# Refining a nanobody against a bacterial cupin domain protein

The target was a bacterial cupin domain protein, with this sequence: MNIFDFKEEKRENELIDILCREKNLRIERILSYGQTSDWMIQDEDEWVLVIKGKGILEFEDFSLELNPGESFFIKKGQKHRVSYTSKEETTLWLCVFVK

The starting binder was a 126-residue nanobody (VHH): QVQLQESGGGLVQAGGSLRLSCAASERIDDGYAVGWFRQGPGKEREFAAAIQWGGGKAYYADSVKGRFTISRDNDKNTVYLQMNSLKPDDTAVYYCAAGSDGYLGSPKYYDDDLYWGQGTQVTVSS

This is the structural model for those sequences.
């Protein structure tokens, strides 16, 4: 799998590809283009990396902008949302979920 | 074990400034964040600011954003918290902590999953 193998285009909805699924591990590539999310609480730990574009993670007490090469570890039970993704290019998220 | 030592606390008038330091006993992994929590009188400990060791990206609680600036010195394994425009409500014991980003943003797990300093008192008089 080459994570850069995608068509650069504006999307109405995020594109989610499962790159790996094992008993206690899931790896996803997520392509965003301006989408945001509602507040969520996950029952999995998540390490998220922005490879291209830009996204903002919003937590109850703080917000964090992620640029290419930047990552954050989202602890299970941490309430968060995506409050911004770039409207000028695809944002490529690599997400590792651990149960 | 990483040991964290805070310094720079004290008494200051409202509107004043202080700089806190947190020195780590050994090199910090690039995958860690180092940050500050604070506990005011009769309050629960709350997140204030943190910096990712790898790359130096900082993030702040909304209550201190724009007034506090966190920075690091890799060569000295030290994190600084510059606190400007201090208010009486900033009075607290300030604790340095180190661990993964998620643990620094989640007070629920801070005792079991973080390395903690001993704390330094900051008192802001009116």
């Amino acid at each position: 799998m080459n994570i850069f193998d995608f068509k650069e285009e504006k999307r109405e909805n995020e594109l989610i590809d499962i790159l790996c699924r094992e008993k206690n591990l899931r790896i996803e590539r997520i392509l965003s283009y301006g989408q945001t999310s509602d507040w969520m609480i996950q029952d999995e730990d998540e390490w998220v990396l922005v490879i291209k574009g830009k996204g903002i993670l919003e937590f109850e007490d703080f917000s964090l902008e992620l640029n290419p090469g930047e990552s954050f570890f989202i602890k299970k039970g941490q309430k968060h949302r995506v409050s911004y993704t770039s409207k000028e290019e695809t944002t490529l998220w690599l997400c590792v979920f651990v149960k | 074990q990483v040991q964290l030592q805070e310094s720079g606390g004290g008494l200051v008038q409202a509107g004043g400034s202080l700089r806190l330091s947190c020195a780590a006993s050994e090199r910090i992994d690039d995958g860690y964040a180092v940050g500050w929590f604070r506990q005011g009188p009769g309050k629960e400990r709350e997140f204030a600011a943190a910096i990712q060791w790898g790359g130096g990206k900082a993030y702040y609680a909304d209550s201190v954003k724009g007034r506090f600036t966190i920075s690091r010195d890799n060569d000295k394994n030290t994190v600084y918290l510059q606190m400007n425009s201090l208010k009486p409500d900033d009075t607290a014991v300030y604790y340095c902590a180190a661990g993964s980003d998620g643990y620094l943003g989640s007070p629920k797990y801070y005792d079991d999953d973080l390395y903690w300093g001993q704390g330094t008192q900051v008192t802001v008089s009116s």

Residues are numbered sequentially along each chain, not by an antibody scheme. All structures and effects on binding were computed, and none was measured.

The starting design sat against the target's strands and loops between Asp61 and Gln78. From CDR2, Tyr59 lay on the target's hydrophobic Phe62, Leu64 and Phe72, Lys57 formed a salt bridge with target Glu70, and Gln52 hydrogen-bonded to the backbone of target Ser71. From the framework, Phe47 touched target Phe62, and Asp62 made a backbone hydrogen bond with target Asp61. CDR3 covered the target's Phe72, Phe73, Lys75 and Gln78.

Each variant was built on and compared with the best design so far, called the reference.

## 1. A58M

For A58M, the predicted binding verdict was strongly unfavorable. The binder's Ala58, in CDR2, had only grazed target Leu64, and with methionine there no reliable pose was found. A long side chain may have disturbed the adjoining Lys57 and Tyr59, which both gripped the target.

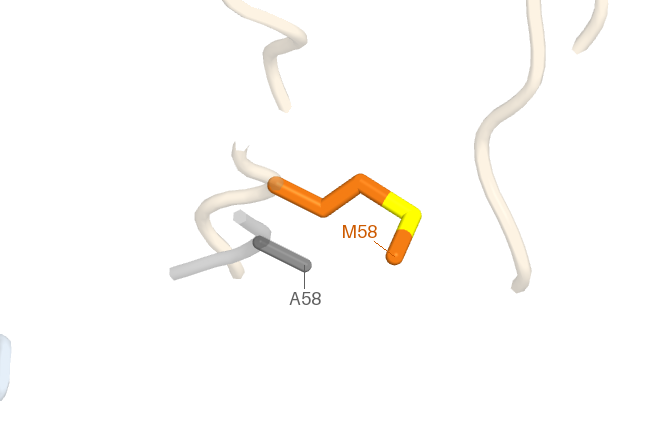
Close-up of A58M, with the old side chain gray and the new one orange; target residues, blue in these close-ups, are too distant to appear here. Only one of the repeated predictions is pictured each time, with dashes for its possible hydrogen bonds; the text counts only contacts that most of the models share.

## 2. A58V

A58V gave a worse predicted binder, though the drop was smaller than with methionine. Valine also replaced the faint contact with target Leu64 with an uncertain pose. Even a modest increase in bulk seemed unwelcome here, so Ala58 stayed.

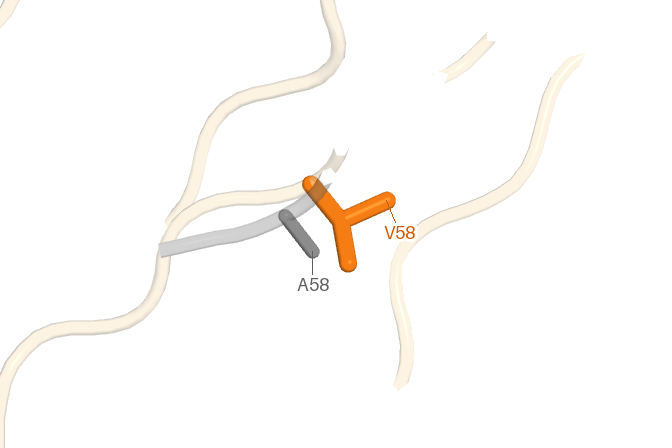
Close-up of A58V, with no target residue near enough to be drawn.

## 3. Y59L/D101V

The Y59L/D101V variant's affinity was estimated to be far below the reference's. The binder's Tyr59 had covered target Phe62, Leu64 and Phe72, while Asp101 in CDR3 had rested against target Phe72 and Phe73. Leucine and valine might seem natural partners for such greasy residues, yet the variant could not be placed with confidence, and neither mutation could be blamed alone.

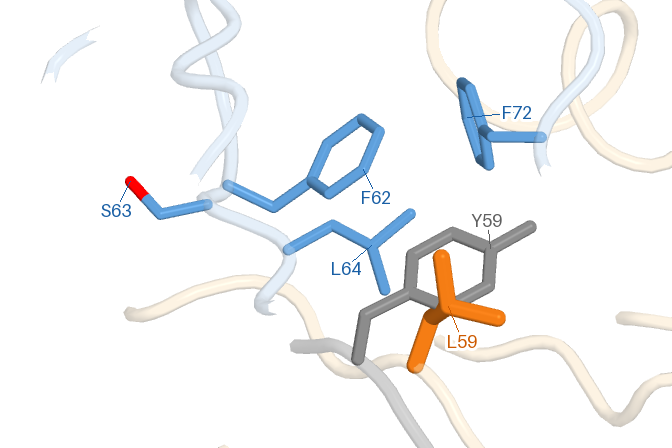
Close-up of Y59L with target Phe62, Ser63, Leu64 and Phe72.

## 4. A58F/G105W

Looking at A58F/G105W, the computed verdict on binding was strongly unfavorable. The binder's Ala58 had skimmed target Leu64, and the backbone of Gly105 in CDR3 had hydrogen-bonded to target Gln78. With large rings replacing both small residues, no dependable pose emerged. Crowding at either site was plausible.

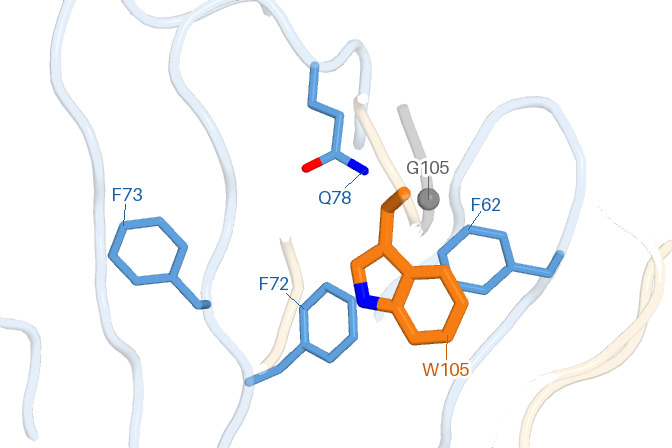
Close-up of G105W, with the variant laid onto the earlier design's pose, showing target Phe62, Phe72, Phe73 and Gln78.

## 5. S100L

S100L made a worse binder in the prediction. Ser100 in CDR3 had brushed target Phe73, but leucine found no lasting contact. Elsewhere, the binder's Tyr103 gained packing on Phe73, while its Lys57 lost packing on target Glu65. The added hydrophobic bulk apparently had no partner to reward it.

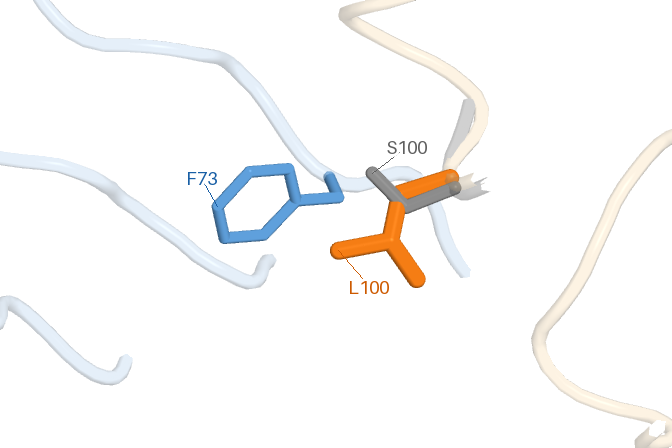
Close-up of S100L with target Phe73.

## 6. Y59N

With Y59N, estimated affinity fell far below that of the reference. This variant tested the binder's Tyr59 alone, and no trustworthy pose remained. A short, polar asparagine probably could not replace a broad ring lying across target Phe62, Leu64 and Phe72.

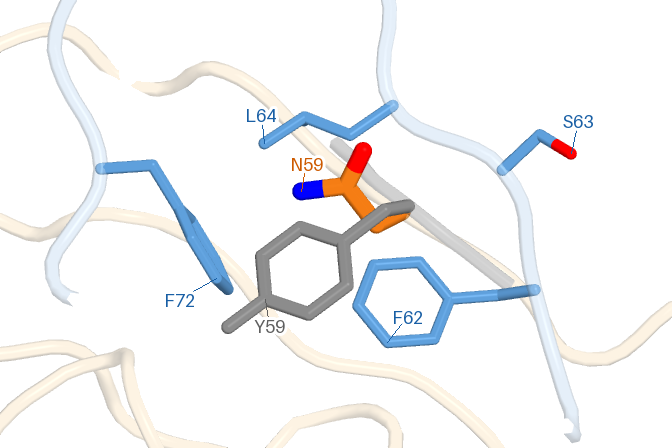
Close-up of Y59N with target Phe62, Ser63, Leu64 and Phe72.

## 7. D101V/S106L

For D101V/S106L, the modelled binding verdict was strongly unfavorable. In CDR3, Asp101 had leaned on target Phe72 and Phe73, and Ser106 on target Gln78. Making both hydrophobic left the pose unresolved. D101V had now appeared in two poorly ranked pairs, but its own effect remained unknown.

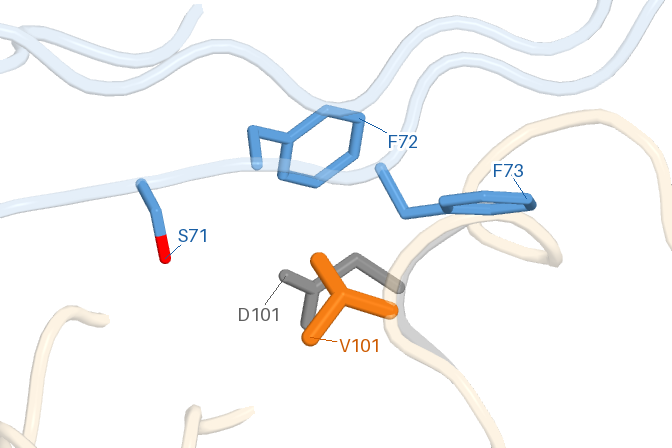
Close-up of D101V, with the variant laid onto the earlier design's pose, showing target Ser71, Phe72 and Phe73.

## 8. Y59D/G102E

Y59D/G102E yielded a much worse predicted binder, with no credible pose. The binder's Tyr59 had shielded the target's hydrophobic patch, an unpromising place for a charged aspartate. Gly102 in CDR3 had used its backbone to hydrogen-bond with target Phe73 and Gln78, a close approach that glutamate may have obstructed.

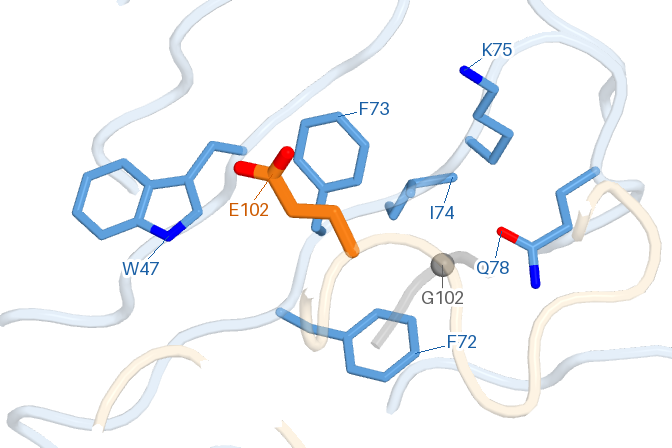
Close-up of G102E, with the variant laid onto the earlier design's pose, showing target Trp47, Phe72, Phe73, Ile74, Lys75 and Gln78.

## 9. G99D/D101A

The G99D/D101A variant's affinity was estimated to be higher than the reference's. Position 99 in CDR3 had no stable target contact before or after, and Ala101 gave up the aspartate's packing on target Phe72 and Phe73.

The gains appeared nearby, where the binder's Tyr103 now hydrogen-bonded to target Trp47 and Ser71 and packed against Phe72. Meanwhile, the binder's Gln52 lost its bond to the Ser71 backbone, and its Lys57 lost packing on target Leu64 and Glu65. The pair may have reshaped CDR3 so that the tyrosine could use both ring and hydroxyl. Both mutations were carried into the new reference.

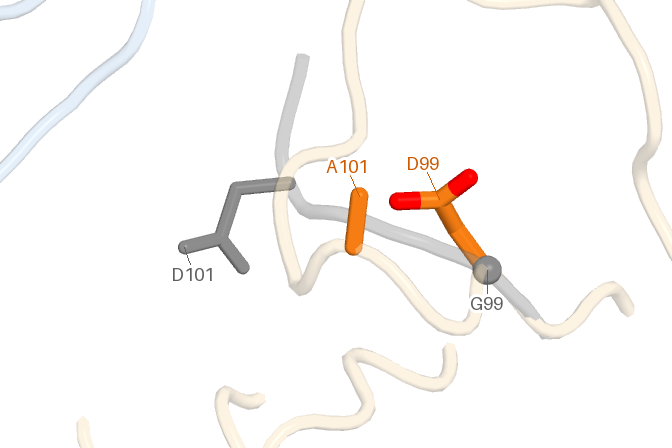
Close-up of D101A and G99D, with the old binder laid onto the new pose and no target residue near enough to be drawn.

## 10. K57Y/Y59T

Looking at K57Y/Y59T, the predicted binding verdict was strongly unfavorable. The binder's Lys57 had paired with target Glu70 and hydrogen-bonded to the backbone of target Glu65. Tyrosine could not supply its positive charge, and threonine at 59 offered little cover for target Phe62, Leu64 and Phe72. With both CDR2 residues changed, no convincing pose was obtained.

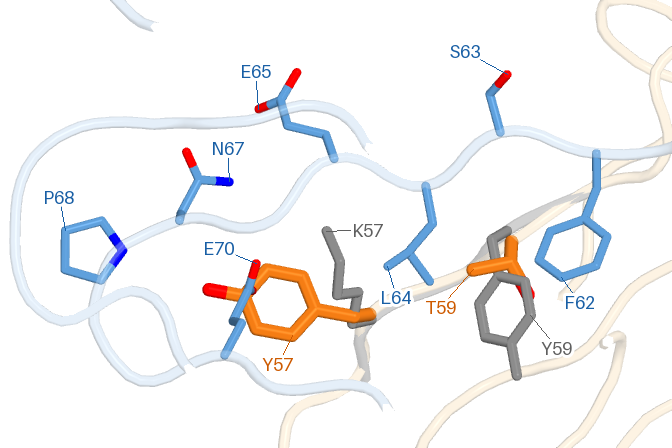
Close-up of K57Y and Y59T, with the variant laid onto the earlier design's pose, showing target residues including Phe62, Leu64, Glu65 and Glu70.

## 11. Y110A/L114A

Y110A/L114A produced a much worse computed binder. In the reference, Tyr110 of CDR3 lay against target Phe72, Lys75 and Gln78 and hydrogen-bonded to Gln78 and the Phe73 backbone. Alanine kept none of this, while position 114 had no regular target contact in either form.

The binder's Tyr103 lost its hydrogen bonds to target Trp47 and Ser71 and gained packing on Lys75 and Gln78. A new salt bridge from binder Asp111 to target Lys75 evidently did not compensate. Trimming both side chains may have removed support for the loop.

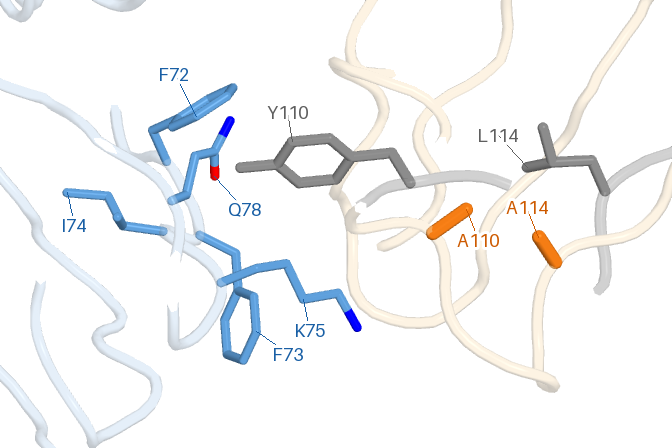
Close-up of Y110A and L114A with target Phe72, Phe73, Ile74, Lys75 and Gln78.

## 12. S100A/Y110L

For S100A/Y110L, affinity was estimated to be higher than that of the reference. Position 100 in CDR3 made no persistent target contact as serine or alanine. Leu110 gave up all of the tyrosine's contacts, and the salt bridge between binder Asp111 and target Lys75 appeared again.

This time, the binder's Tyr103 kept its hydrogen bonds. Tyr110's contacts were thus dispensable in this setting, and the contrast with the previous variant suggested that Tyr103's placement mattered more. Leucine may have supported the loop better than alanine, though the accompanying mutations also differed. The pair became part of the reference.

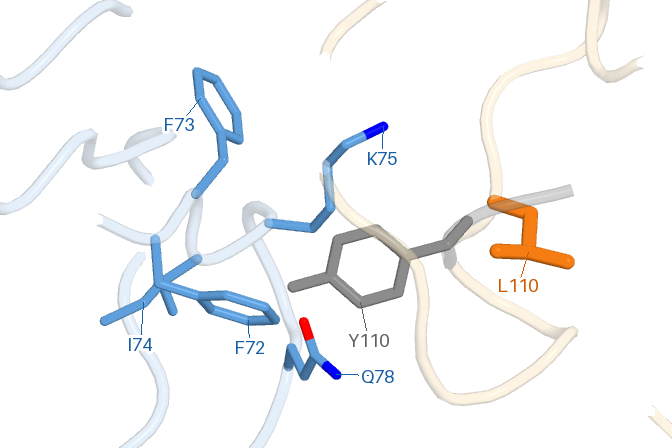
Close-up of Y110L with target Phe72, Phe73, Ile74, Lys75 and Gln78.

## 13. Q52T/Y109T

For Q52T/Y109T, the computed binding verdict was strongly unfavorable. Gln52 in CDR2 had only lightly touched target Ser71 and Phe72. Tyr109 in CDR3 had done much more, lying along target Lys75, Gly77 and Gln78, bonding to Lys75 through its own backbone, and hydrogen-bonding to the Gly77 backbone. The double threonine variant had no reliable pose.

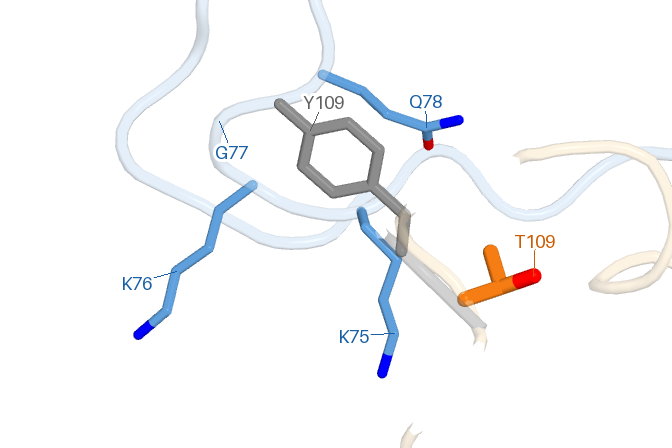
Close-up of Y109T with target Lys75, Lys76, Gly77 and Gln78.

## 14. Y109T

Y109T alone also gave a much worse predicted binder. Threonine made no sustained contact with the target, and the pose shifted. The binder's Gln52 picked up contacts with target Phe72 and Phe73, but losses spread widely: binder Tyr59 left target Leu64, binder Asp62 lost its bond to target Asp61, and binder Tyr103 lost its bond to target Trp47. Tyr109 therefore appeared to anchor the orientation of the whole nanobody.

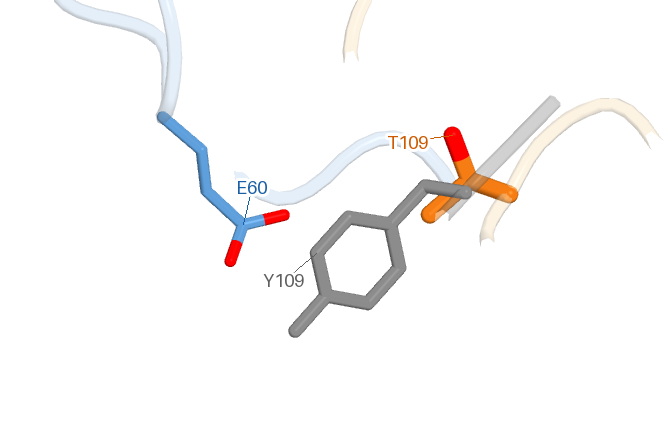
Close-up of Y109T, with the old binder laid onto the new pose, showing target Glu60.

## 15. S106T

The S106T variant's estimated affinity exceeded the reference's. Ser106 in CDR3 had made only glancing contact with target Asp61, Phe62 and Gln78. Threonine both hydrogen-bonded to Asp61 and packed against it. Its extra methyl group probably added surface and steadied the hydroxyl toward the acidic residue. The reference now included S106T.

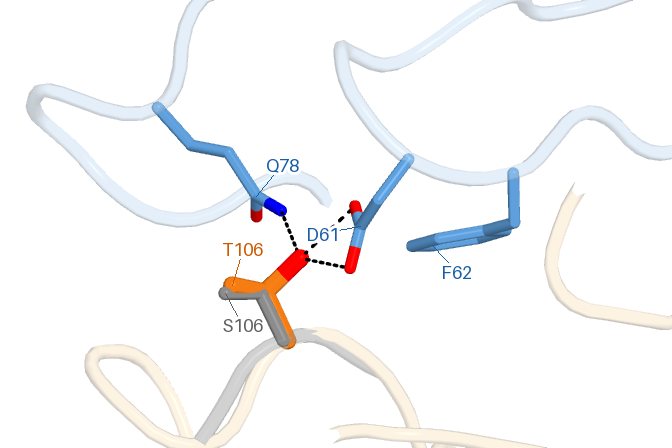
Close-up of S106T with target Asp61, Phe62 and Gln78.

## 16. T106Y/Y109F

Looking at T106Y/Y109F, the modelled verdict on binding was strongly unfavorable. The binder's Tyr106 still packed on target Asp61 but lacked threonine's hydrogen bond. Its Phe109 still lay along target Lys75, Gly77 and Gln78 but lost the bonds to Lys75 and Gly77. Packing alone seemed insufficient on these polar loops, although the cost could not be divided between the mutations.

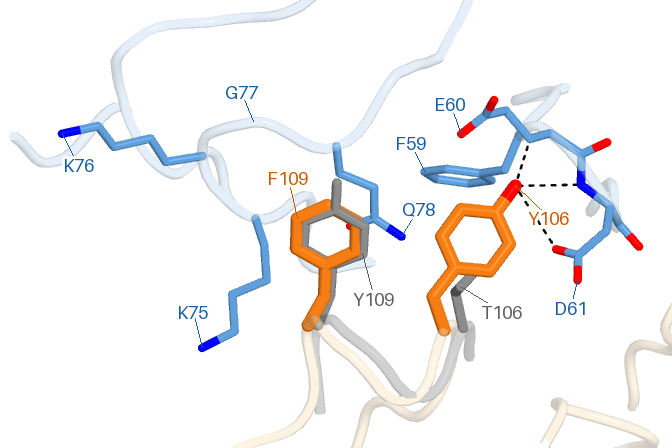
Close-up of Y109F and T106Y with target residues including Asp61, Lys75, Gly77 and Gln78.

## 17. Y59F/G105P

Y59F/G105P was predicted to be a much worse binder, and its pose was uncertain. Phenylalanine preserved the ring that binder Tyr59 had laid on target Phe62, Leu64 and Phe72, removing only the hydroxyl. Gly105 in CDR3 had just skirted target Phe62. Proline may have forced an unsuitable bend there, but a role for the tyrosine hydroxyl could not be excluded.

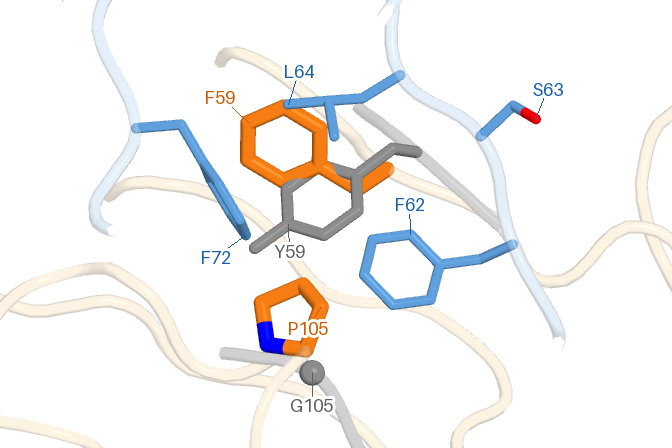
Close-up of Y59F and G105P with target Phe62, Ser63, Leu64 and Phe72.

## The final design

The best design was variant 15, carrying G99D/S100A/D101A/S106T/Y110L, all in CDR3. It was predicted to bind far better than the start, with a confidently modelled interface.

Its sequence was: QVQLQESGGGLVQAGGSLRLSCAASERIDDGYAVGWFRQGPGKEREFAAAIQWGGGKAYYADSVKGRFTISRDNDKNTVYLQMNSLKPDDTAVYYCAADAAGYLGTPKYLDDDLYWGQGTQVTVSS

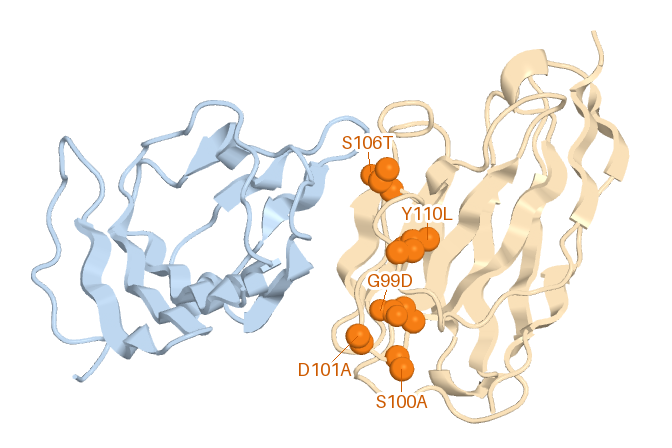
The whole final complex, with the target pale blue, the binder pale orange and the side chains that differ from the start as orange spheres.

## What this target wants from a binder

The predictions favored aromatic cover for the target's hydrophobic strand residues. Binder Tyr59 lay on Phe62, Leu64 and Phe72, with binder Phe47 also on Phe62. Binder Tyr103 covered Trp47, Ser71, Phe72 and Phe73 while hydrogen-bonding to Trp47 and Ser71.

On the target's loops, they favored packing combined with hydrogen bonds: a tyrosine at binder position 109 along Lys75, Gly77 and Gln78, and a compact threonine at 106 against Asp61. Complementary charges completed the site, with binder Lys57 facing target Glu70 and binder Asp111 facing target Lys75. Binder Gln52 and Asp62 added hydrogen bonds to the target's backbone.

Behind these contacts, the favored CDR3 had Asp99, Ala100, Ala101 and Leu110, which were introduced in pairs and probably acted through loop shape. The predictions argued against enlarging binder Ala58, placing leucine at 100, or shrinking Tyr59 or Tyr109. Replacing Lys57, Gly102, Gly105 or Leu114 also fared badly, though each was tested only alongside another mutation.